Interviewer: A charged lysine stands out among the greasy side chains of one helix in our target, a Brassicaceae polynucleotidyl transferase of the ribonuclease H-like superfamily.

The target sequence is: MSTSTVETGYGGRIRVTVARNDRDITSEVRTFLCNKENANKIIGLDTERSVVGGDSEYPPESKLVILELSDGQNCLIIPLPYVQGNKLPVSLTNFLNLPDFTFTGVGINKALKMLKSECGLTCKNAVDIGPSSPIYEDWDNDSLTEDQINLAAANAYLAFKVGNLIREAMY

The starting design, a 77-residue minibinder, is: PDPLQVLTNFLLSPDLRAGKRRVMAAMKEMTRAEQEQMERDLEKILRQARKQQEEPRDREVVAVLEELLAEVRRVVA

How do they meet?

Designer: All structures and outcomes here are computed, not measured. That lysine, Lys161, forms a salt bridge with binder Asp58. Binder helix 1 covers hydrophobic target residues including Ile129 and Val162, while helix 3 lies against the target's Leu165 to Met170 stretch. Each variant is compared with the baseline, the best design so far.

Interviewer: Is changing binder aspartate 15 to asparagine and valine 61 to isoleucine an improvement or a regression?

Designer: A predicted regression. Neither position 15, in a loop, nor 61, in helix 4, steadily touches the target before or after, so contacts don't explain it.

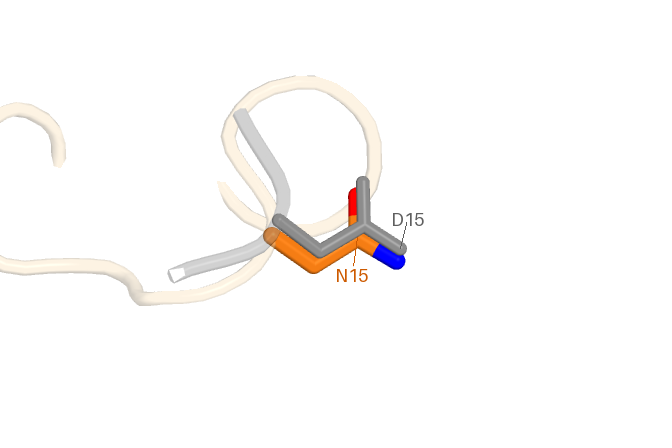
Aspartate 15 to asparagine, with the old side chain gray and the new orange; target residues, blue in close-ups, are too distant to appear. Throughout, dashed lines are the polar contacts of just the one model drawn; only those that persist from model to model count as bonds in the text.

Interviewer: Do leucine 4 to arginine and glutamate 55 to arginine raise, lower or preserve binding?

Designer: They lower predicted binding. In helix 1, position 4 trades packing against target Met170 for a hydrogen bond to the Ala169 backbone. Loop residue 55 now hydrogen-bonds to the backbone of target Gly11, where it previously packed. Binder Arg47 gains a salt bridge with target Glu168, but other packing on Met170 and Ile166 disappears, and binder Lys51 nears the like-charged target Arg167. Those costs may outweigh the new bonds.

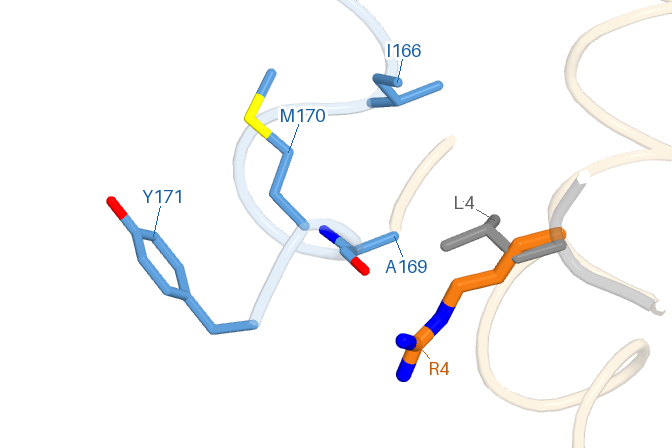
Leucine 4 to arginine, beside target Ile166, Ala169 and Met170.

Interviewer: Does leucine 12 to aspartate, with aspartate 41 to isoleucine, outperform the baseline?

Designer: No, it is predicted to underperform badly. In the baseline, Leu12 in helix 1 nestles among target Val106, Leu158 and Val162, and Asp41 in helix 3 touches target Met170. The variant cannot be placed reliably. Burying a charge in that greasy patch is a plausible cause, though either replacement could contribute.

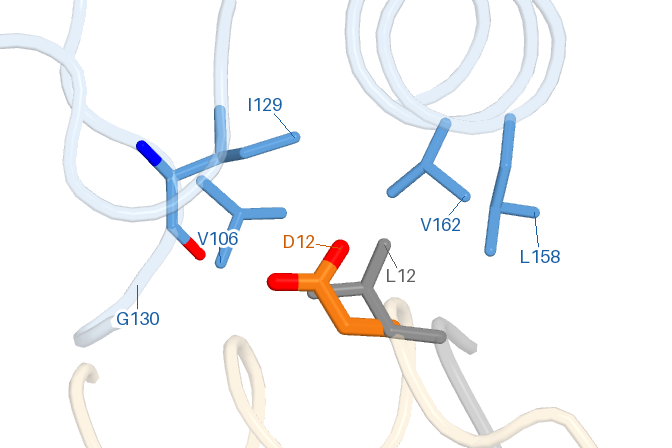
Leucine 12 to aspartate, overlaid on the earlier pose near target Val106, Leu158 and Val162.

Interviewer: Is glutamine 5 to serine, with lysine 44 to leucine, a step forward or back?

Designer: A large predicted step back. In helix 1, serine loses glutamine's hydrogen bond to the target Ile129 backbone, perhaps for lack of reach. Position 44, in helix 3, moves from target Met170 to Glu168. The whole binder shifts, shedding contacts with target Ile166, Ala169 and Met170.

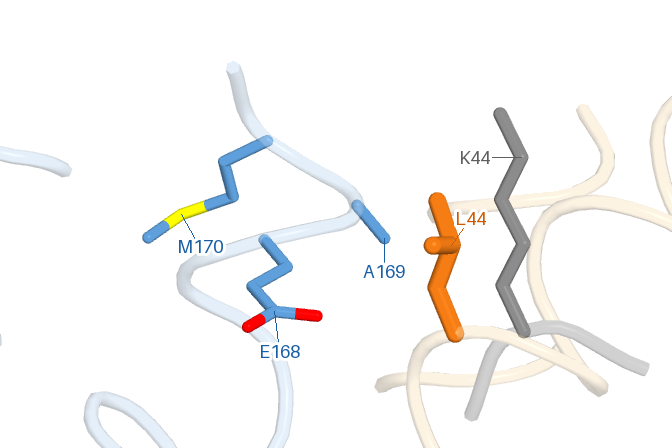
Lysine 44 to leucine, beside target Glu168, Ala169 and Met170.

Interviewer: What do threonine 8 to isoleucine and asparagine 9 to histidine do to binding?

Designer: They are predicted to lower it. Both sit in helix 1. Position 8 keeps target Ile129 and adds Ile166, while position 9 goes from grazing the target to resting on its Pro131. However, binder Gln5 loses its backbone hydrogen bond, which may cost more than the packing gains.

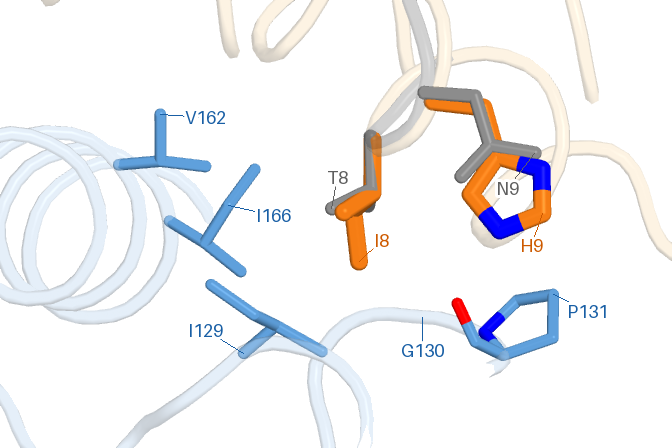
Threonine 8 to isoleucine and asparagine 9 to histidine, near target Ile129, Pro131 and Ile166.

Interviewer: Does leucine 12 to phenylalanine, with lysine 44 to tyrosine, beat the baseline?

Designer: No, predicted binding is far worse, and no dependable pose emerges. The rings may be too bulky where leucine meets target Val106, Leu158 and Val162, or where lysine lies against target Met170.

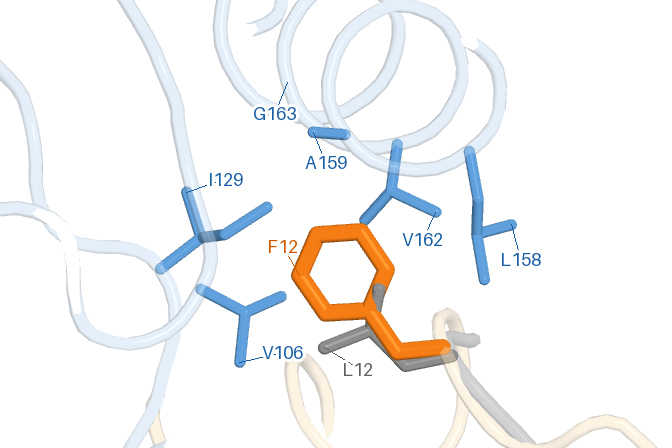
Leucine 12 to phenylalanine, overlaid on the earlier pose near target Val106, Leu158 and Val162.

Interviewer: Glutamine 5 to methionine and aspartate 58 to tyrosine: improvement or regression?

Designer: A large predicted regression, with the binder's placement uncertain. Methionine cannot donate glutamine's hydrogen bond to target Ile129, and tyrosine lacks the charge that links helix 4 to target Lys161. Either loss could matter.

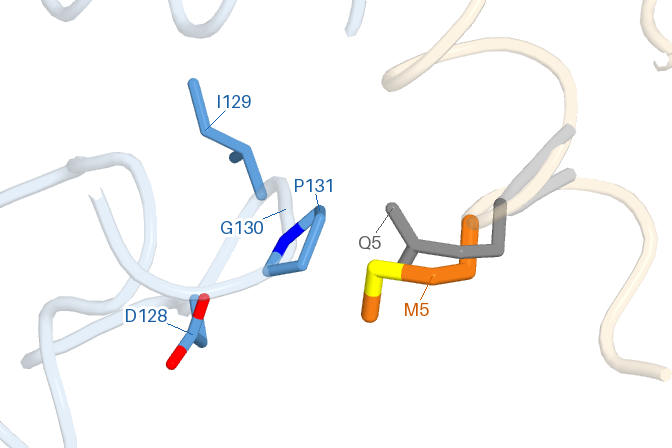
Glutamine 5 to methionine, beside target Asp128, Ile129, Gly130 and Pro131.

Interviewer: Does binding rise, fall or hold with leucine 4 to isoleucine and threonine 8 to leucine?

Designer: It falls sharply in the prediction. Position 4 still touches target Met170, but position 8 leaves target Ile129 for Ile166, and binder Gln5 loses its hydrogen bond. Binder Glu55 gains hydrogen bonds to target Gly12 and Tyr157, apparently too little to offset the loosened hold on Ile129.

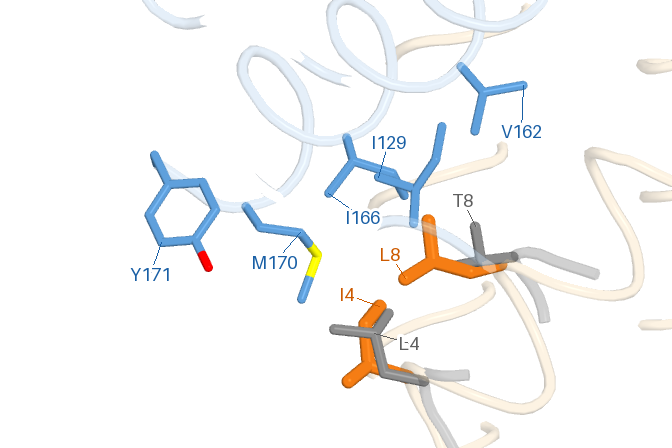
Threonine 8 to leucine and leucine 4 to isoleucine, near target Ile129, Ile166 and Met170.

Interviewer: Does lysine 44 to tyrosine, with glutamine 48 to arginine, outperform the baseline?

Designer: No, it is expected to bind far worse. In the baseline, these helix 3 residues cover target Met170 and the neighboring Leu165, Glu168 and Ala169. Larger side chains may crowd that surface, but there is no trustworthy pose to confirm it.

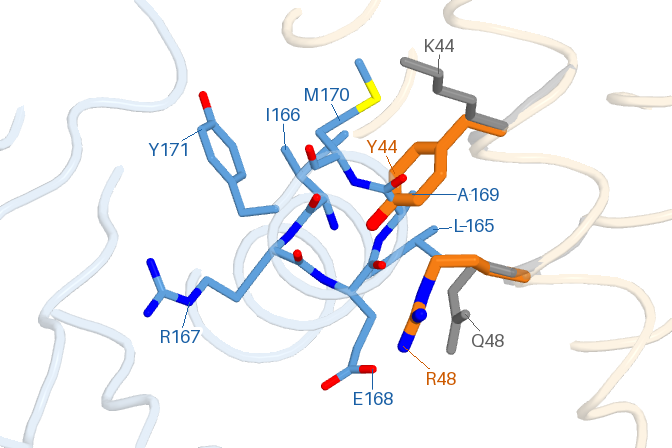
Glutamine 48 to arginine and lysine 44 to tyrosine, overlaid on the earlier pose along target Leu165 to Tyr171.

Interviewer: Is threonine 8 to isoleucine, with alanine 25 to glutamate, an improvement or a regression?

Designer: Neither; it is predicted to perform on par, so the baseline stays. Ile8 again adds target Ile166 to its Ile129 contact, without evident benefit in this pairing. Position 25, in helix 2, has no steady target contact either way.

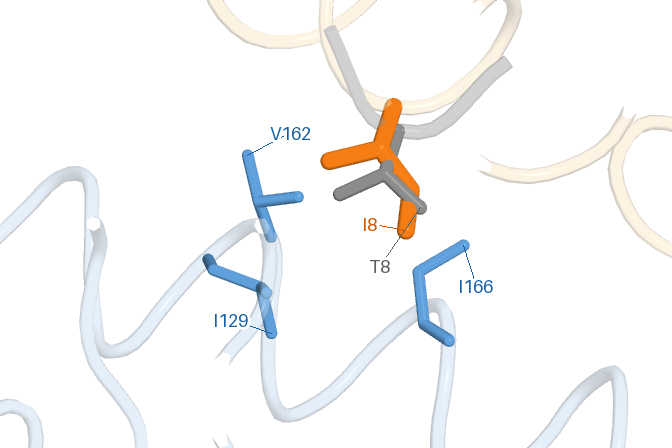
Threonine 8 to isoleucine, beside target Ile129, Val162 and Ile166.

Interviewer: How do threonine 8 to phenylalanine and asparagine 9 to phenylalanine affect binding?

Designer: They greatly lower predicted binding and leave the pose unresolved. Threonine rests on target Ile129 and asparagine only brushes that loop, so there may be too little room for two rings.

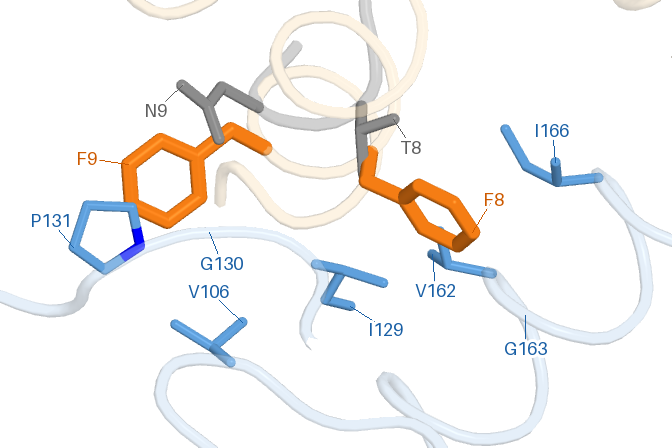
Threonine 8 and asparagine 9 each to phenylalanine, near target Ile129, Pro131 and Val162.

Interviewer: Does leucine 11 to valine, with aspartate 58 to threonine, do better than the baseline?

Designer: No, far worse in the prediction, with no reliable placement. Leu11, in helix 1, reaches target Val162, Leu165 and Ile166. Valine may fall short of them, while neutral threonine cannot form the salt bridge with target Lys161.

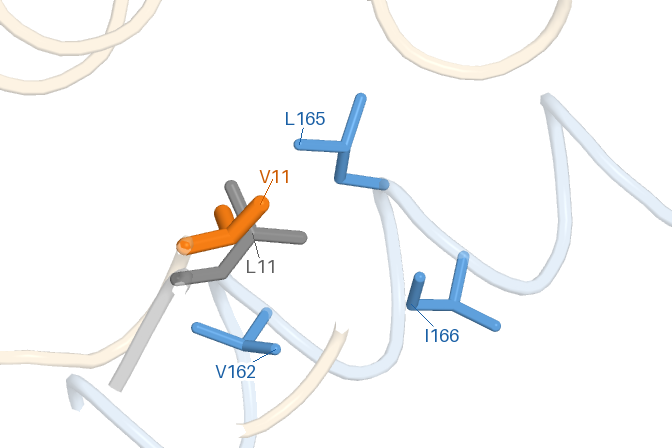
Leucine 11 to valine, overlaid on the earlier pose near target Val162, Leu165 and Ile166.

Interviewer: Is lysine 28 to alanine, with valine 64 to isoleucine, a gain or a loss?

Designer: A predicted gain, and both replacements enter the baseline. These positions, in helices 2 and 4, make no steady target contact before or after. Alanine favors helices and isoleucine adds bulk, so the binder's own fold might benefit, but that is conjecture.

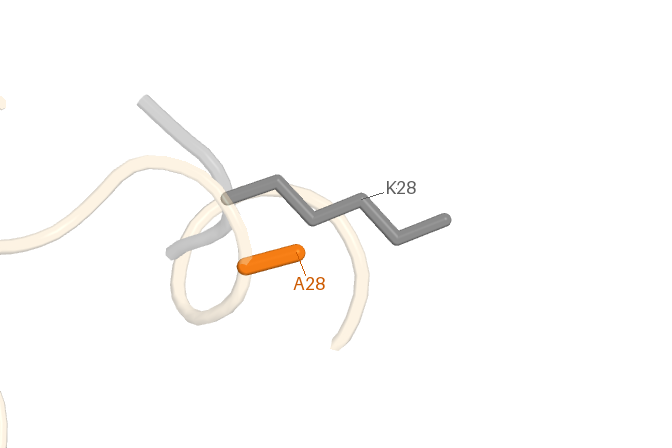
Lysine 28 to alanine, with no target residue near enough to show.

Interviewer: Do leucine 12 to methionine and aspartate 58 to leucine raise, lower or preserve binding?

Designer: They lower it steeply in the prediction, leaving no convincing pose. Flexible methionine may fit the target's Val106, Leu158 and Val162 less snugly, and leucine at 58 offers target Lys161 no opposite charge. The effects cannot be separated.

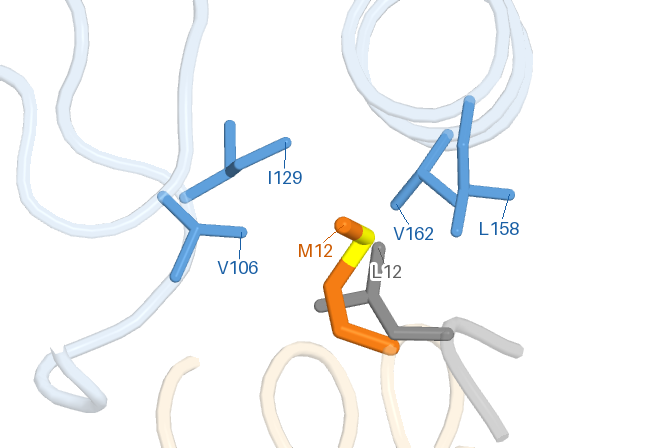
Leucine 12 to methionine, beside target Val106, Leu158 and Val162.

Interviewer: Does threonine 8 to isoleucine, with aspartate 41 to histidine, outperform the baseline?

Designer: Yes, it is predicted to, and both are carried forward. Ile8 spans target Ile129 and Ile166, while position 41 moves from target Met170 to Ala169. Binder Leu4 and Lys44 also leave Met170 for Ala169, Lys44 adds target Glu168, and binder Leu11 loses Ile166. Since Ile8 brings no gain in its earlier pairings, histidine or the combination probably makes the difference.

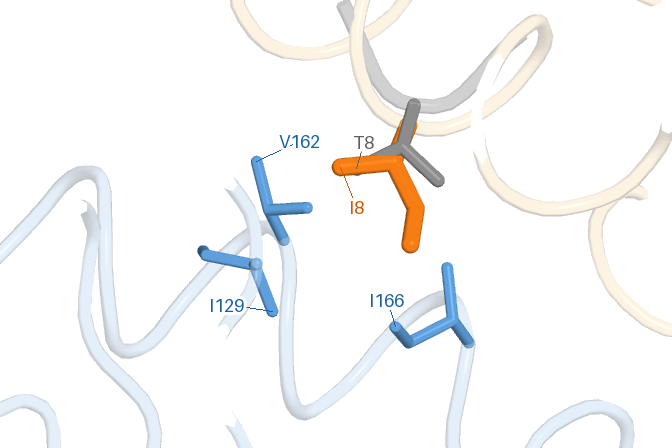
Threonine 8 to isoleucine, near target Ile129, Val162 and Ile166.

Interviewer: Proline 1 to phenylalanine and histidine 41 to asparagine: improvement or regression?

Designer: Neither; predicted binding is about level, and the baseline stands. Position 1, at the binder's tip, has no steady target contact either way. Asparagine touches target Ala169 as histidine does, suggesting either polar residue serves, and binder Gln48 gains packing against target Glu168.

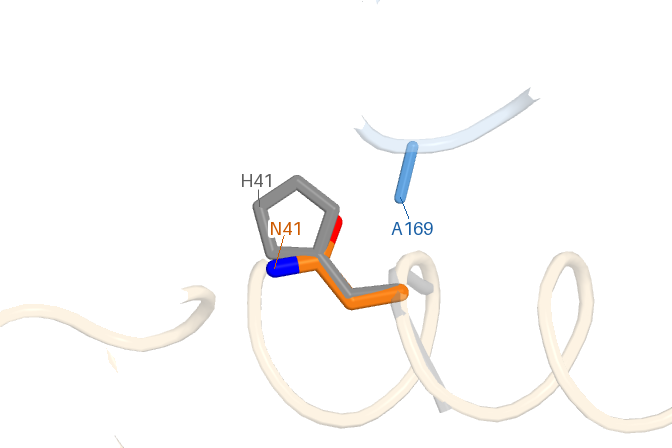
Histidine 41 to asparagine, beside target Ala169.

Interviewer: What happens to binding with arginine 22 to aspartate and histidine 41 to valine?

Designer: It drops a long way in the prediction, and the pose becomes uncertain. Arg22, in helix 2, has no steady target contact, but reversing its charge could unsettle the fold. Valine, branched near the backbone, may also suit helix 3 poorly where histidine meets target Ala169.

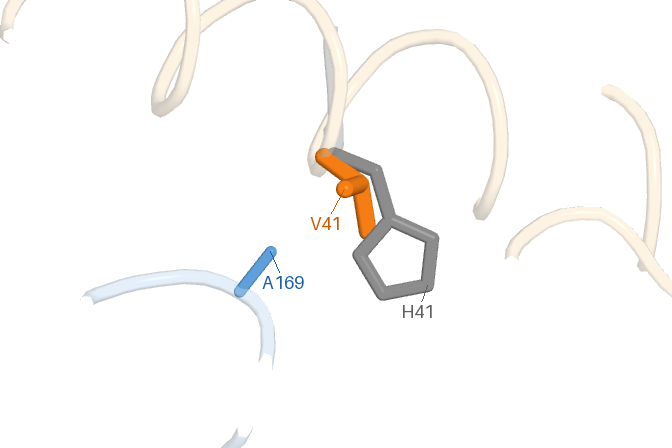
Histidine 41 to valine, overlaid on the earlier pose beside target Ala169.

Interviewer: Does methionine 24 to tyrosine, with valine 76 to leucine, beat the baseline?

Designer: Yes, it is predicted to bind better and becomes the baseline. Neither position, in helices 2 and 4, steadily touches the target before or after. Binder Ile45 and Arg57 lose contacts with target Leu165 and Gly11, respectively, so the contact changes leave the gain unexplained.

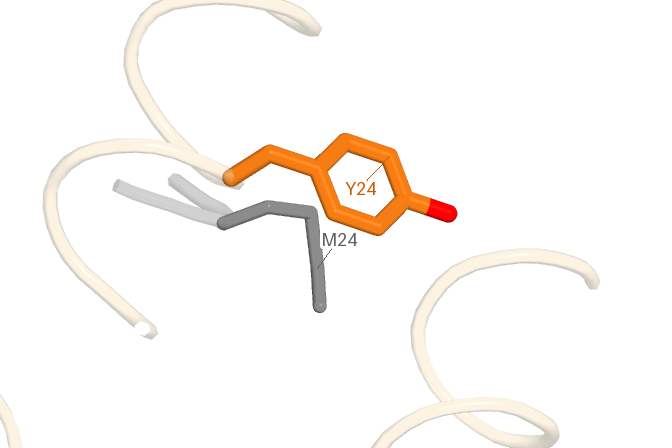
Methionine 24 to tyrosine, with no target residue close enough to draw.

Interviewer: Which design comes out best overall?

Designer: That one, with this sequence: PDPLQVLINFLLSPDLRAGKRRVYAAMAEMTRAEQEQMERHLEKILRQARKQQEEPRDREVVAILEELLAEVRRVLA

It carries Ile8, Tyr24, Ala28, His41, Ile64 and Leu76. Its predicted binding is far better than the starting design's, and its interface is modelled with confidence.

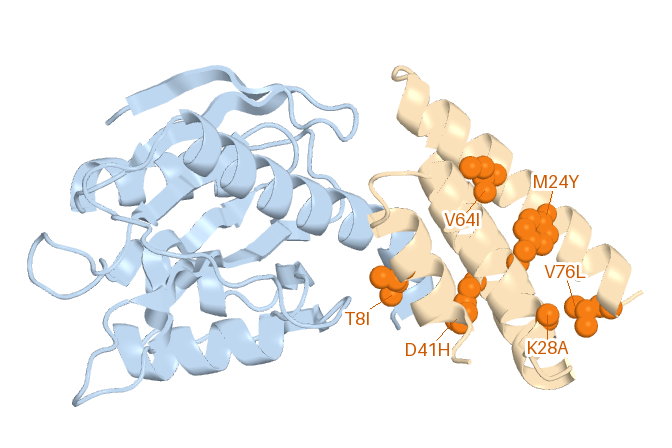
The final complex, with the target pale blue, the binder pale orange and side chains that differ from the start as orange spheres.

Interviewer: So what does this target want from a binder?

Designer: The predictions favor an aliphatic face on helix 1: Leu4 on target Ala169, Ile8 across Ile129 and Ile166, Leu11 on Val162 and Leu165, and Leu12 among Val106, Leu158 and Val162. Around it, they favor a hydrogen-bond donor at 5 for the target Ile129 backbone and a negative charge at 58 for target Lys161.

On helix 3, they favor a polar residue at 41, hydrophobic Ile45 against target Ile166, and long polar side chains around target Glu168. There, binder Lys44 packs, Arg47 forms a salt bridge and Gln48 makes a hydrogen bond, also reaching target Asn40. Positions away from the interface deserve attention too.

Because the replacements come in pairs, individual blame is tentative. Still, the predictions argue against aromatic rings at 8, 9 or 44, valine or isoleucine at 41, replacing the leucines at 4, 11 or 12, and giving up the polar contacts of Gln5 or Asp58.